Target, a DUF6452 family protein from Profundicola chukchiensis (possibly one domain of it): MKYFIFILSVLTLLASCEEDDICLDGKTPQLYLKFQNQTPASEGRMDSLIVYRKEANGNFEMILAKAQLNAIDSAKVSLRIDEVNQTELILTTRRNEPALYDTLRINYDRNVVYGSKACGYKVNYIQTEYNITQQFFVDKEELDTNITNEEAPHLLLYY

Starting design, a 63-residue minibinder: GLKLVKEYEYDKNEYSEVEAEAEGDNFVAYVDGKKMIFSKSEYSLAEAFLKDGKFYLQLYRNQ

Co-folded model of the target and the binder:
Amino acid sequence: MKYFIFILSVLTLLASCEEDDICLDGKTPQLYLKFQNQTPASEGRMDSLIVYRKEANGNFEMILAKAQLNAIDSAKVSLRIDEVNQTELILTTRRNEPALYDTLRINYDRNVVYGSKACGYKVNYIQTEYNITQQFFVDKEELDTNITNEEAPHLLLYY
Amino acid sequence: GLKLVKEYEYDKNEYSEVEAEAEGDNFVAYVDGKKMIFSKSEYSLAEAFLKDGKFYLQLYRNQ
């Protein structure tokens, strides 16, 4: 009787030893933006970028601010992860010049994938539609309508 | 309104980039890749920009 209880206790300890999963591919992908100058170079340099996202409370909040000596040629920005089918961004390259702000609206279907215990859920954004105003940016090219990873740019914006 | 609480200045002759991101409960900033963290409990906005030969990293509080 004593040895049966001990053996059962050892078996329960062995059954509770599980390896934790390492999250390799479990993160919600960011929108990968690429920027390309089309205007005359003396007026077209983009050395600053601030991105605001409209949040659930209706306020715009800064999610990315970049400044660099060389022209900014790319940025990655997080879309909304909540149960909505649109993310609205304000992109500004000139601080405090609202006439030059552009609004980028991204419409999509959500594809929620359950990963491991370590990763949790992630959101993929499929069948995206991109609409942008043309205050600073003059054109766009939609490179990928499925935001499922960050391996290549999704949207090219010309300025 | 927003009040400027903290400002860092970096000379463009010594530094090449400044970035700030909103991540969870923090703003995470990078100055030439070196990480700084600012709590959203203390700051409501982070900005980074280049002006007049200097990079600025500015932290604001809502008052």

The site centered on a target strand running from M62 to Q68, with L69 just beyond it and D47, S48, I50, Y52 and R95 nearby. The binder paired its second strand with this stretch through backbone hydrogen bonds, joining its S16, V18, A20 and A22 to target L69, A67, A65 and I63, respectively. Side chains from its third, fifth and sixth strands added further contacts.

Nothing here was made or assayed, so all structures and binding effects are computed predictions. Each variant was compared with the working design, the best so far, which was initially the starting design.

## Variant 1: E19F, A48D, F49Y

Binder E19 had lain against target L64 and formed a salt bridge with K66, while binder A48 and F49 met target A65 and R95, respectively. The variant scored far below the working design. It docked differently, with F19 against target M62 and R95, D48 backbone-bonded to A65, and Y49 grazing I63 and L64. Losing a charge pair and putting a carboxylate beside a nonpolar residue may both have hurt.

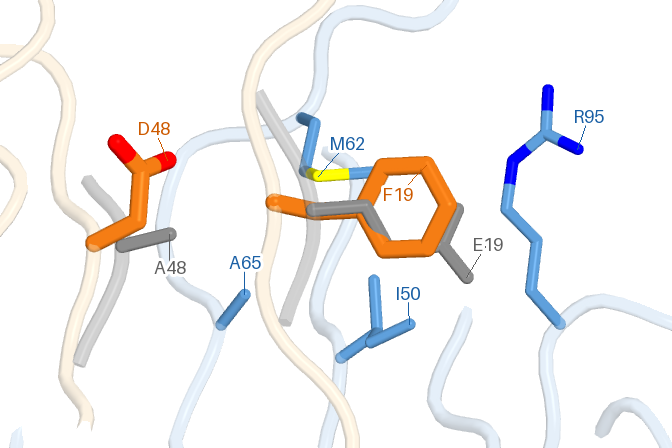
E19F and A48D near target I50, M62, A65 and R95, designs superposed, with old side chains gray, new ones orange and target residues blue. Throughout, dashed lines are the polar contacts of just the one model drawn; the discussion ignores those that don't recur across predictions.

## Variant 2: V18F, F49Y

Binder V18 had paired with the backbone of target A67, and F49 had rested on target R95. This combination underperformed badly in silico. The binder shifted: F18 only brushed target M62, Y49 moved to target L64, and binder F27 lost M62. A bulky ring may have been hard to fit between the paired strands.

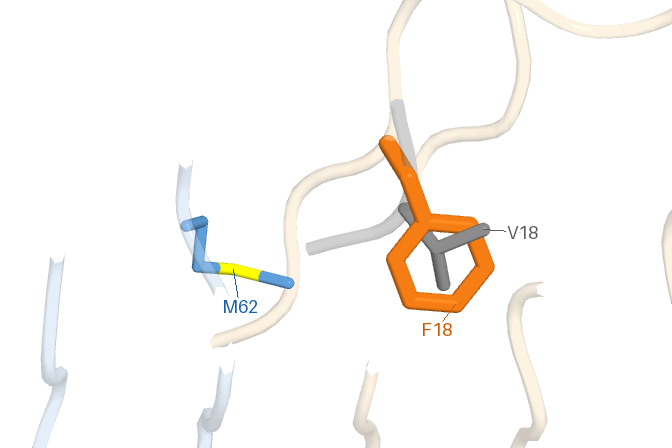
V18F near target M62, designs superposed.

## Variant 3: K12G, Y15I

Both binder loop residues had touched target L69, Y15 only faintly. Replacing them was predicted to destabilize the complex severely. Neither new residue held a contact, and the shifted binder lost its links to target M62, L64 and K66. Perhaps the altered loop no longer positioned the following strand.

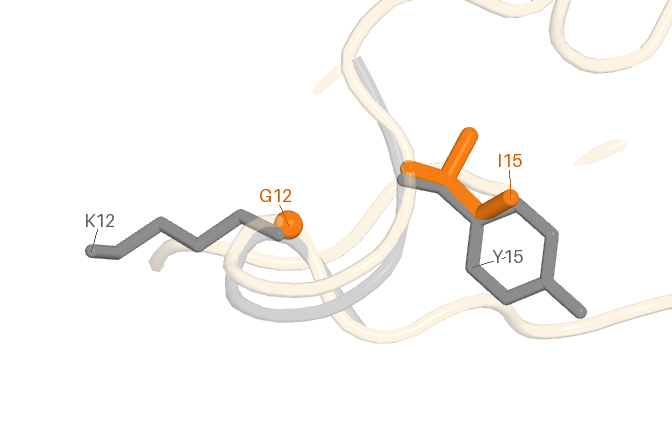
K12G and Y15I, designs superposed, with no target residue close enough to draw.

## Variant 4: V18A, F49G

These replacements trimmed the binder residues that had met target A67 and R95, respectively. By the score, the result was far inferior, and it could not be placed reliably on the target. Both substitutes favor strands less, so a weakened binder sheet is a plausible cause.

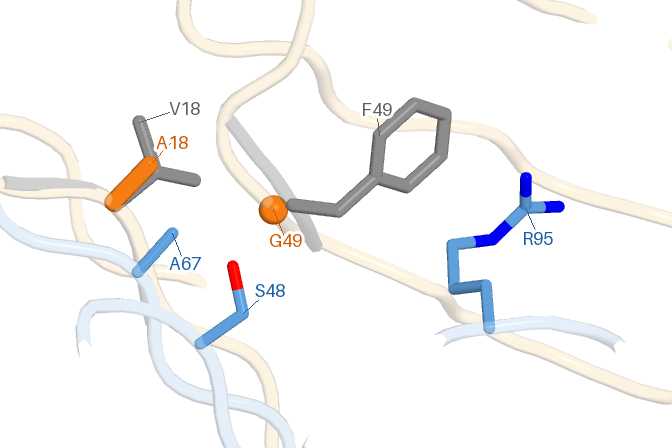
F49G and V18A overlaid on the earlier pose, near target S48, A67 and R95.

## Variant 5: V18T, L50V

Binder V18 had bonded to the backbone of target A67, and L50 had leaned on target D47. The pair scored far lower, with no dependable binding arrangement. Threonine keeps valine's shape but adds polarity, and valine has less reach than leucine; either difference could have mattered.

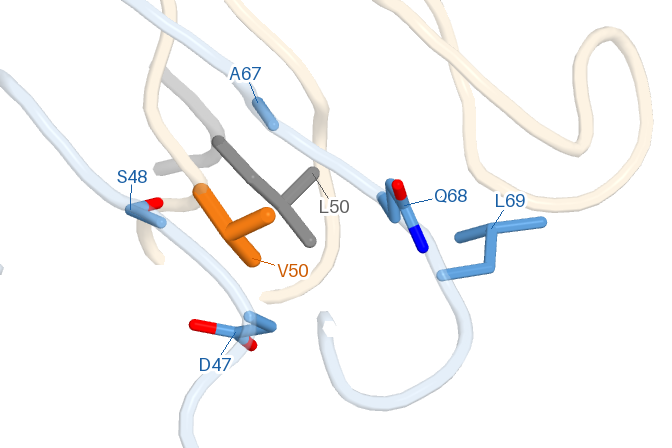
L50V near target D47, S48, A67, Q68 and L69.

## Variant 6: E19K, F27D

Binder E19 had paired its charge with target K66, and F27 had covered target M62. A large destabilization was predicted. In a new orientation, K19 just reached target M62 and D27 just reached A67. Lysine would likely repel K66 in the original arrangement, and aspartate is a poor partner for a methionine side chain.

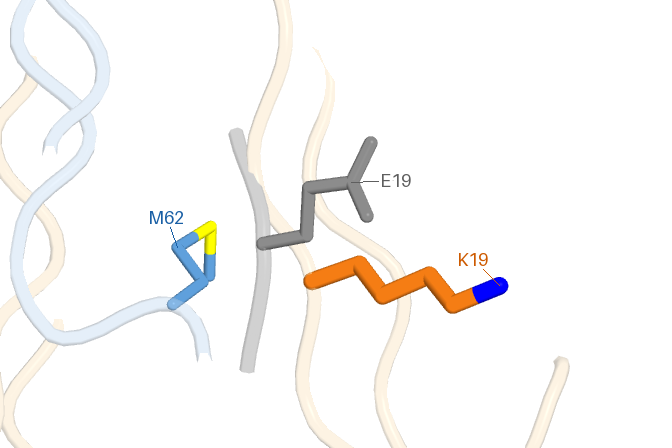
E19K near target M62, designs superposed.

## Variant 7: V18L, A48V, L59I

Binder V18 and A48 had met target A67 and A65, while L59, in the sixth strand, had no lasting contact. The variant greatly underperformed in silico, and its placement was uncertain. All three replacements stayed hydrophobic, which suggests that size and branching mattered somewhere among them.

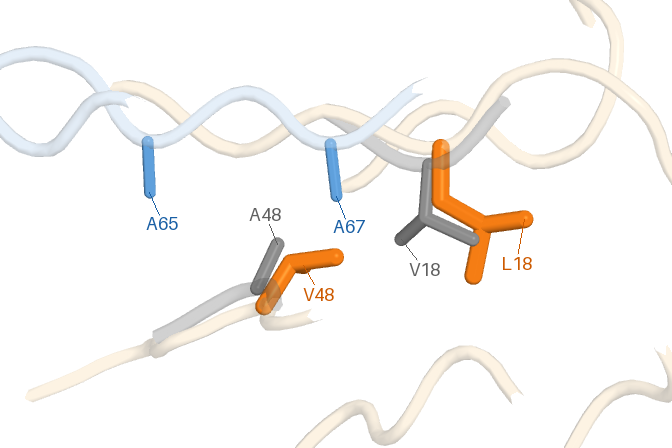
A48V and V18L overlaid on the earlier pose, near target A65 and A67.

## Variant 8: E17Q, F27I, A48R

Binder E17 had lain against target Q68, F27 against M62, and A48 against A65. The variant was much inferior by the score. No trustworthy pose emerged to explain why, although a long, charged arginine seems ill suited to a space that a methyl group had filled.

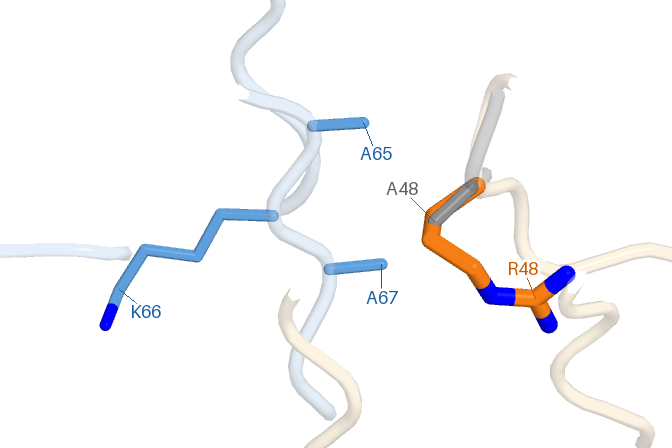
A48R near target A65, K66 and A67.

## Variant 9: Y15W, A20G, E47L

Binder Y15 had grazed target L69, A20 had backbone-bonded to target A65, and E47 had formed a salt bridge with target R95. The score fell far below the working design's. The binder bound differently, with W15 free of steady contacts, G20 faintly touching target I50, and L47 against K66. Glycine's flexibility may have loosened the pairing strand.

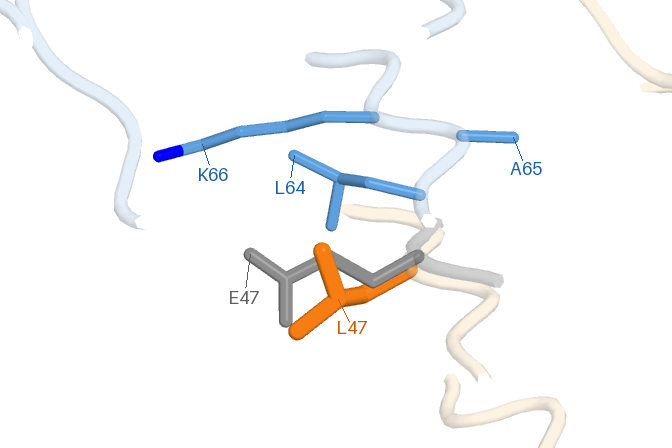
E47L near target L64, A65 and K66, designs superposed.

## Variant 10: A46L, E47R

In the binder's fifth strand, A46 had lightly touched target M62 and E47 had paired with target R95. These replacements were predicted to be strongly destabilizing. L46 now backbone-bonded to target A67, and R47 skimmed L64 and A65. Repulsion between the two arginines, or crowding by the leucine, could have displaced this strand.

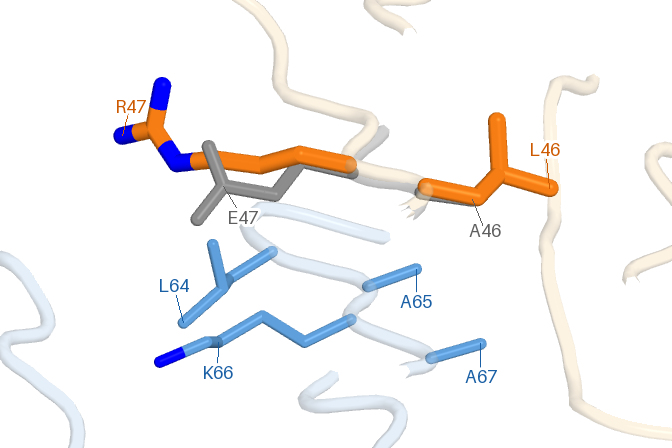
E47R and A46L near target L64, A65, K66 and A67, designs superposed.

## Variant 11: Y15G, E17L, A48R

Binder Y15 had brushed target L69, E17 had met Q68, and A48 had met A65. In silico, the variant underperformed by a wide margin. In its changed pose, G15 held no contact, L17 grazed target M62, and R48 backbone-bonded to A65. As with aspartate, a charged residue at 48 may have been unable to sit where alanine had.

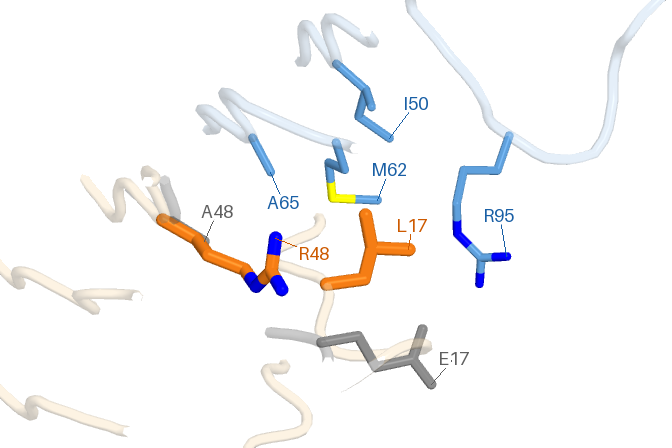
A48R and E17L near target I50, M62, A65 and R95, designs superposed.

## Variant 12: L45I, F55D

Binder L45 had rested on target M62, and the ring of F55 had spanned target A67, Q68 and L69. The variant scored far below the working design and lacked a reliable pose. Exchanging that broad nonpolar surface for a small charge was probably the greater disturbance, though the replacements were not separated.

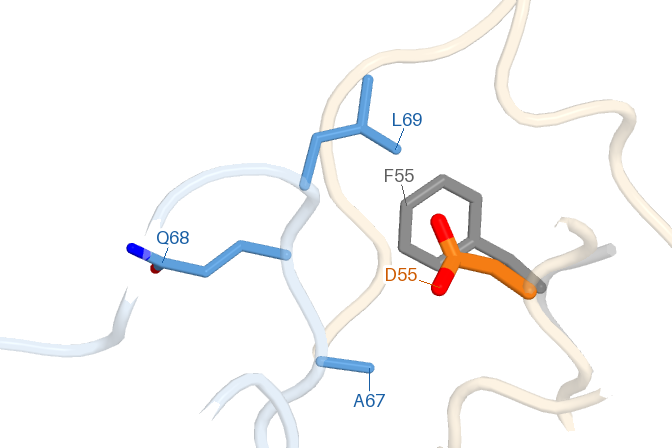
F55D overlaid on the earlier pose, near target A67, Q68 and L69.

## Variant 13: A22S, F49Y

Binder A22 had paired with the backbone of target I63, and F49 had lain against target R95. The variant scored above the working design and took its place, carrying both replacements forward. S22 and Y49 kept those contacts, and binder L50 gained a hydrogen bond to the backbone of target S48. Each replacement added only a hydroxyl, perhaps allowing a closer fit, but neither can be credited alone. F49Y's earlier poor showings may therefore have come from the replacements accompanying it.

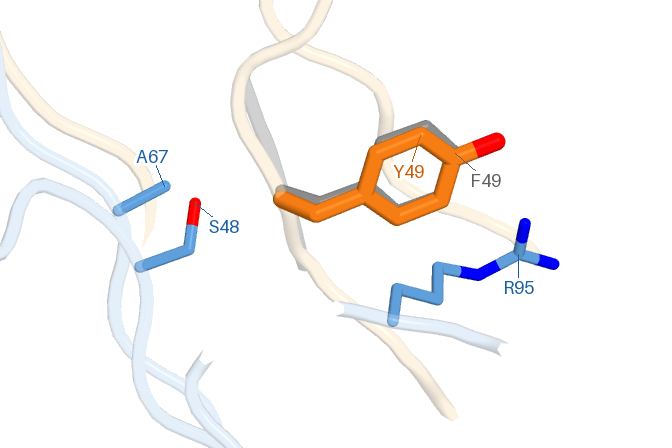
F49Y near target S48, A67 and R95.

## Variant 14: E17Q, A20W, A46L

Binder E17 had met target Q68, A20 had paired with A65, and A46 had faintly touched M62. The prediction was a severely destabilized complex, with no well-defined placement. Tryptophan may simply have been too large for the middle of the pairing strand.

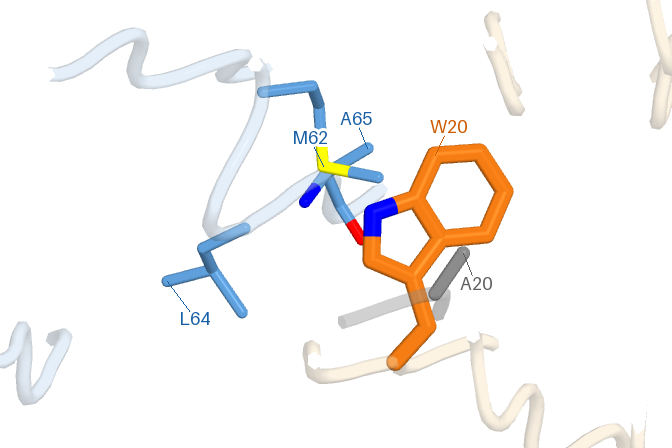
A20W overlaid on the earlier pose, near target M62, L64 and A65.

## Variant 15: E47I, A48I, L50Y

In the working design, binder E47 touched target I50, hydrogen-bonded to Y52 and formed a salt bridge with R95. Binder A48 met target A65, and L50 engaged target D47 and S48. The variant was inferior by the score. I47 kept only target I50, I48 spread across A65, K66 and A67, and Y50 moved to L69. Binder S22 gained contact with target I63, but binder Q58 and Y60 lost hydrogen bonds to R95. The added nonpolar contact apparently did not repay the polar losses.

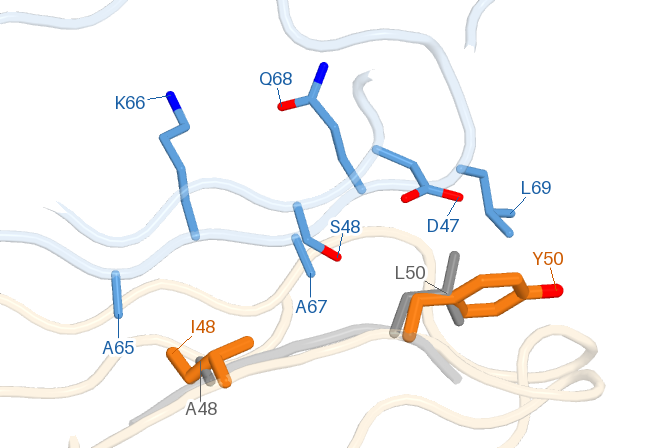
A48I and L50Y near target D47, S48 and A65 through L69.

## Variant 16: Y15L, V18Y, E21W

Binder Y15 had grazed target L69, V18 had paired with A67, and E21 had lightly touched I63 and L64. This set underperformed the working design in silico. The binder reoriented, leaving L15 without steady contacts and W21 against target R95. Y18 met target E61 and M62, hydrogen-bonding to E61. The new rings found partners, but seemingly at the expense of the original strand pairing.

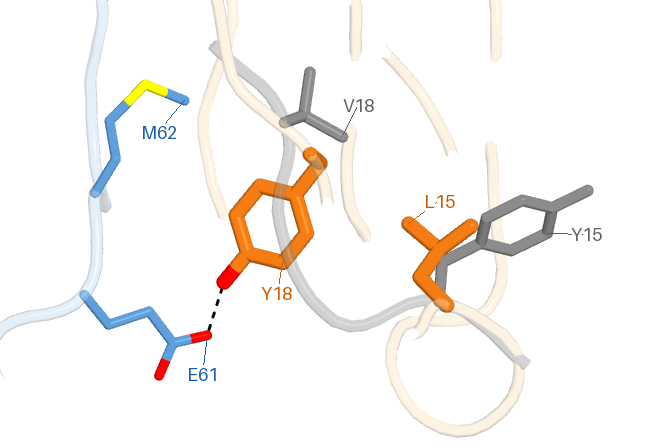
V18Y and Y15L near target E61 and M62, designs superposed.

## Variant 17: S16N, A20V, Y49F

Binder S16 and A20 had backbone-bonded to target L69 and A65, and Y49 had rested on R95. The variant scored about level with the working design and was not carried forward. Both backbone bonds survived, V20 added contact with target M62, and binder S22 with I63. However, F49 only skimmed target S48 and A67, binder L45 lost M62, and binder E47 lost target I50 and Y52. Gains and losses may have canceled.

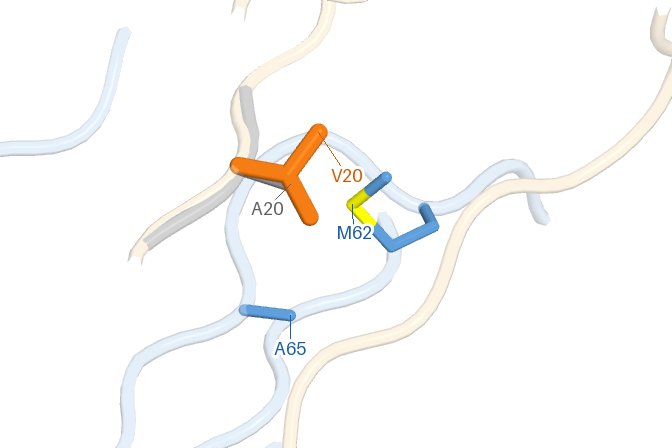
A20V near target M62 and A65.

## Variant 18: L2F, K12A, E47T

Binder L2, in the first strand, had no steady contact, K12 had leaned on target L69, and E47 had engaged target I50, Y52 and R95. These replacements were predicted to stabilize the complex, and the variant became the working design. F2 grazed target R95, A12 grazed L69, and T47 kept only I50. Binder S22 and L50 gained contacts with target I63 and L69, while binder Y49 and Q58 lost theirs with R95. The salt bridge from position 47 was evidently dispensable here. Compact, strand-favoring threonine may have allowed a snugger fit, but the contacts do not single out a cause.

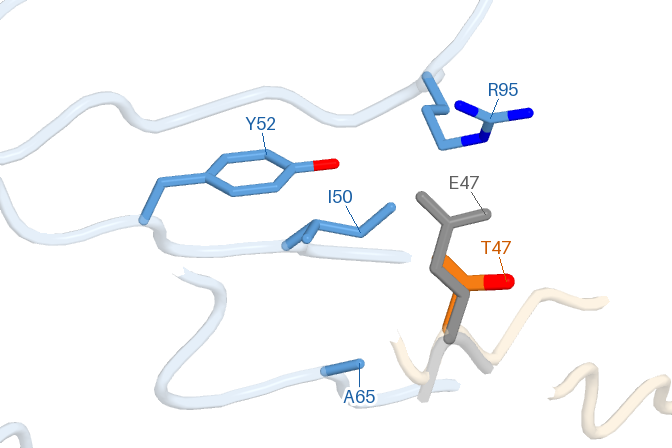
E47T near target I50, Y52, A65 and R95.

## The resulting design

The best design overall was variant 18, which carried L2F, K12A, A22S, E47T and F49Y and scored above the start, with a confidently predicted interface.

Final sequence: GFKLVKEYEYDANEYSEVEAESEGDNFVAYVDGKKMIFSKSEYSLATAYLKDGKFYLQLYRNQ

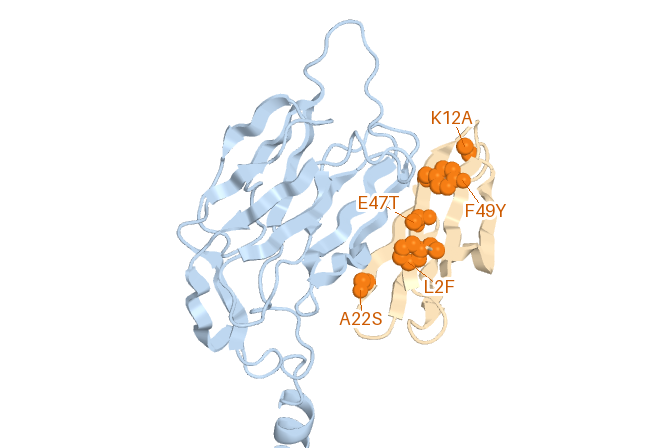
The whole final complex, with the target pale blue, the binder pale orange and side chains differing from the start as orange spheres.

## What this target wants

Because replacements always came in groups, preferences at single positions are inferences. The predictions favor a binder strand that pairs with target I63 through L69 using positions 16, 18, 20 and 22. They favor valine at 18, alanine or possibly valine at 20, and small residues such as serine at 16 and 22. Between these, glutamate at 19 complements target K66.

Around that strand, the models favor nonpolar cover: binder F27 and L45 on target M62, a small A48 on A65, L50 on D47 and L69, and aromatic F55 across A67 to L69. Threonine at binder 47 suits target I50, while binder Y60 supplies a hydrogen bond to target R95.

The predictions argue against large rings at binder 18 or 20, glycine in the contacting strands, bulk or charge at 48, aspartate at 27 or 55, and positive charges facing target K66 or R95. Binder Y15 and E17 also seem best retained, since every variant replacing either scored lower.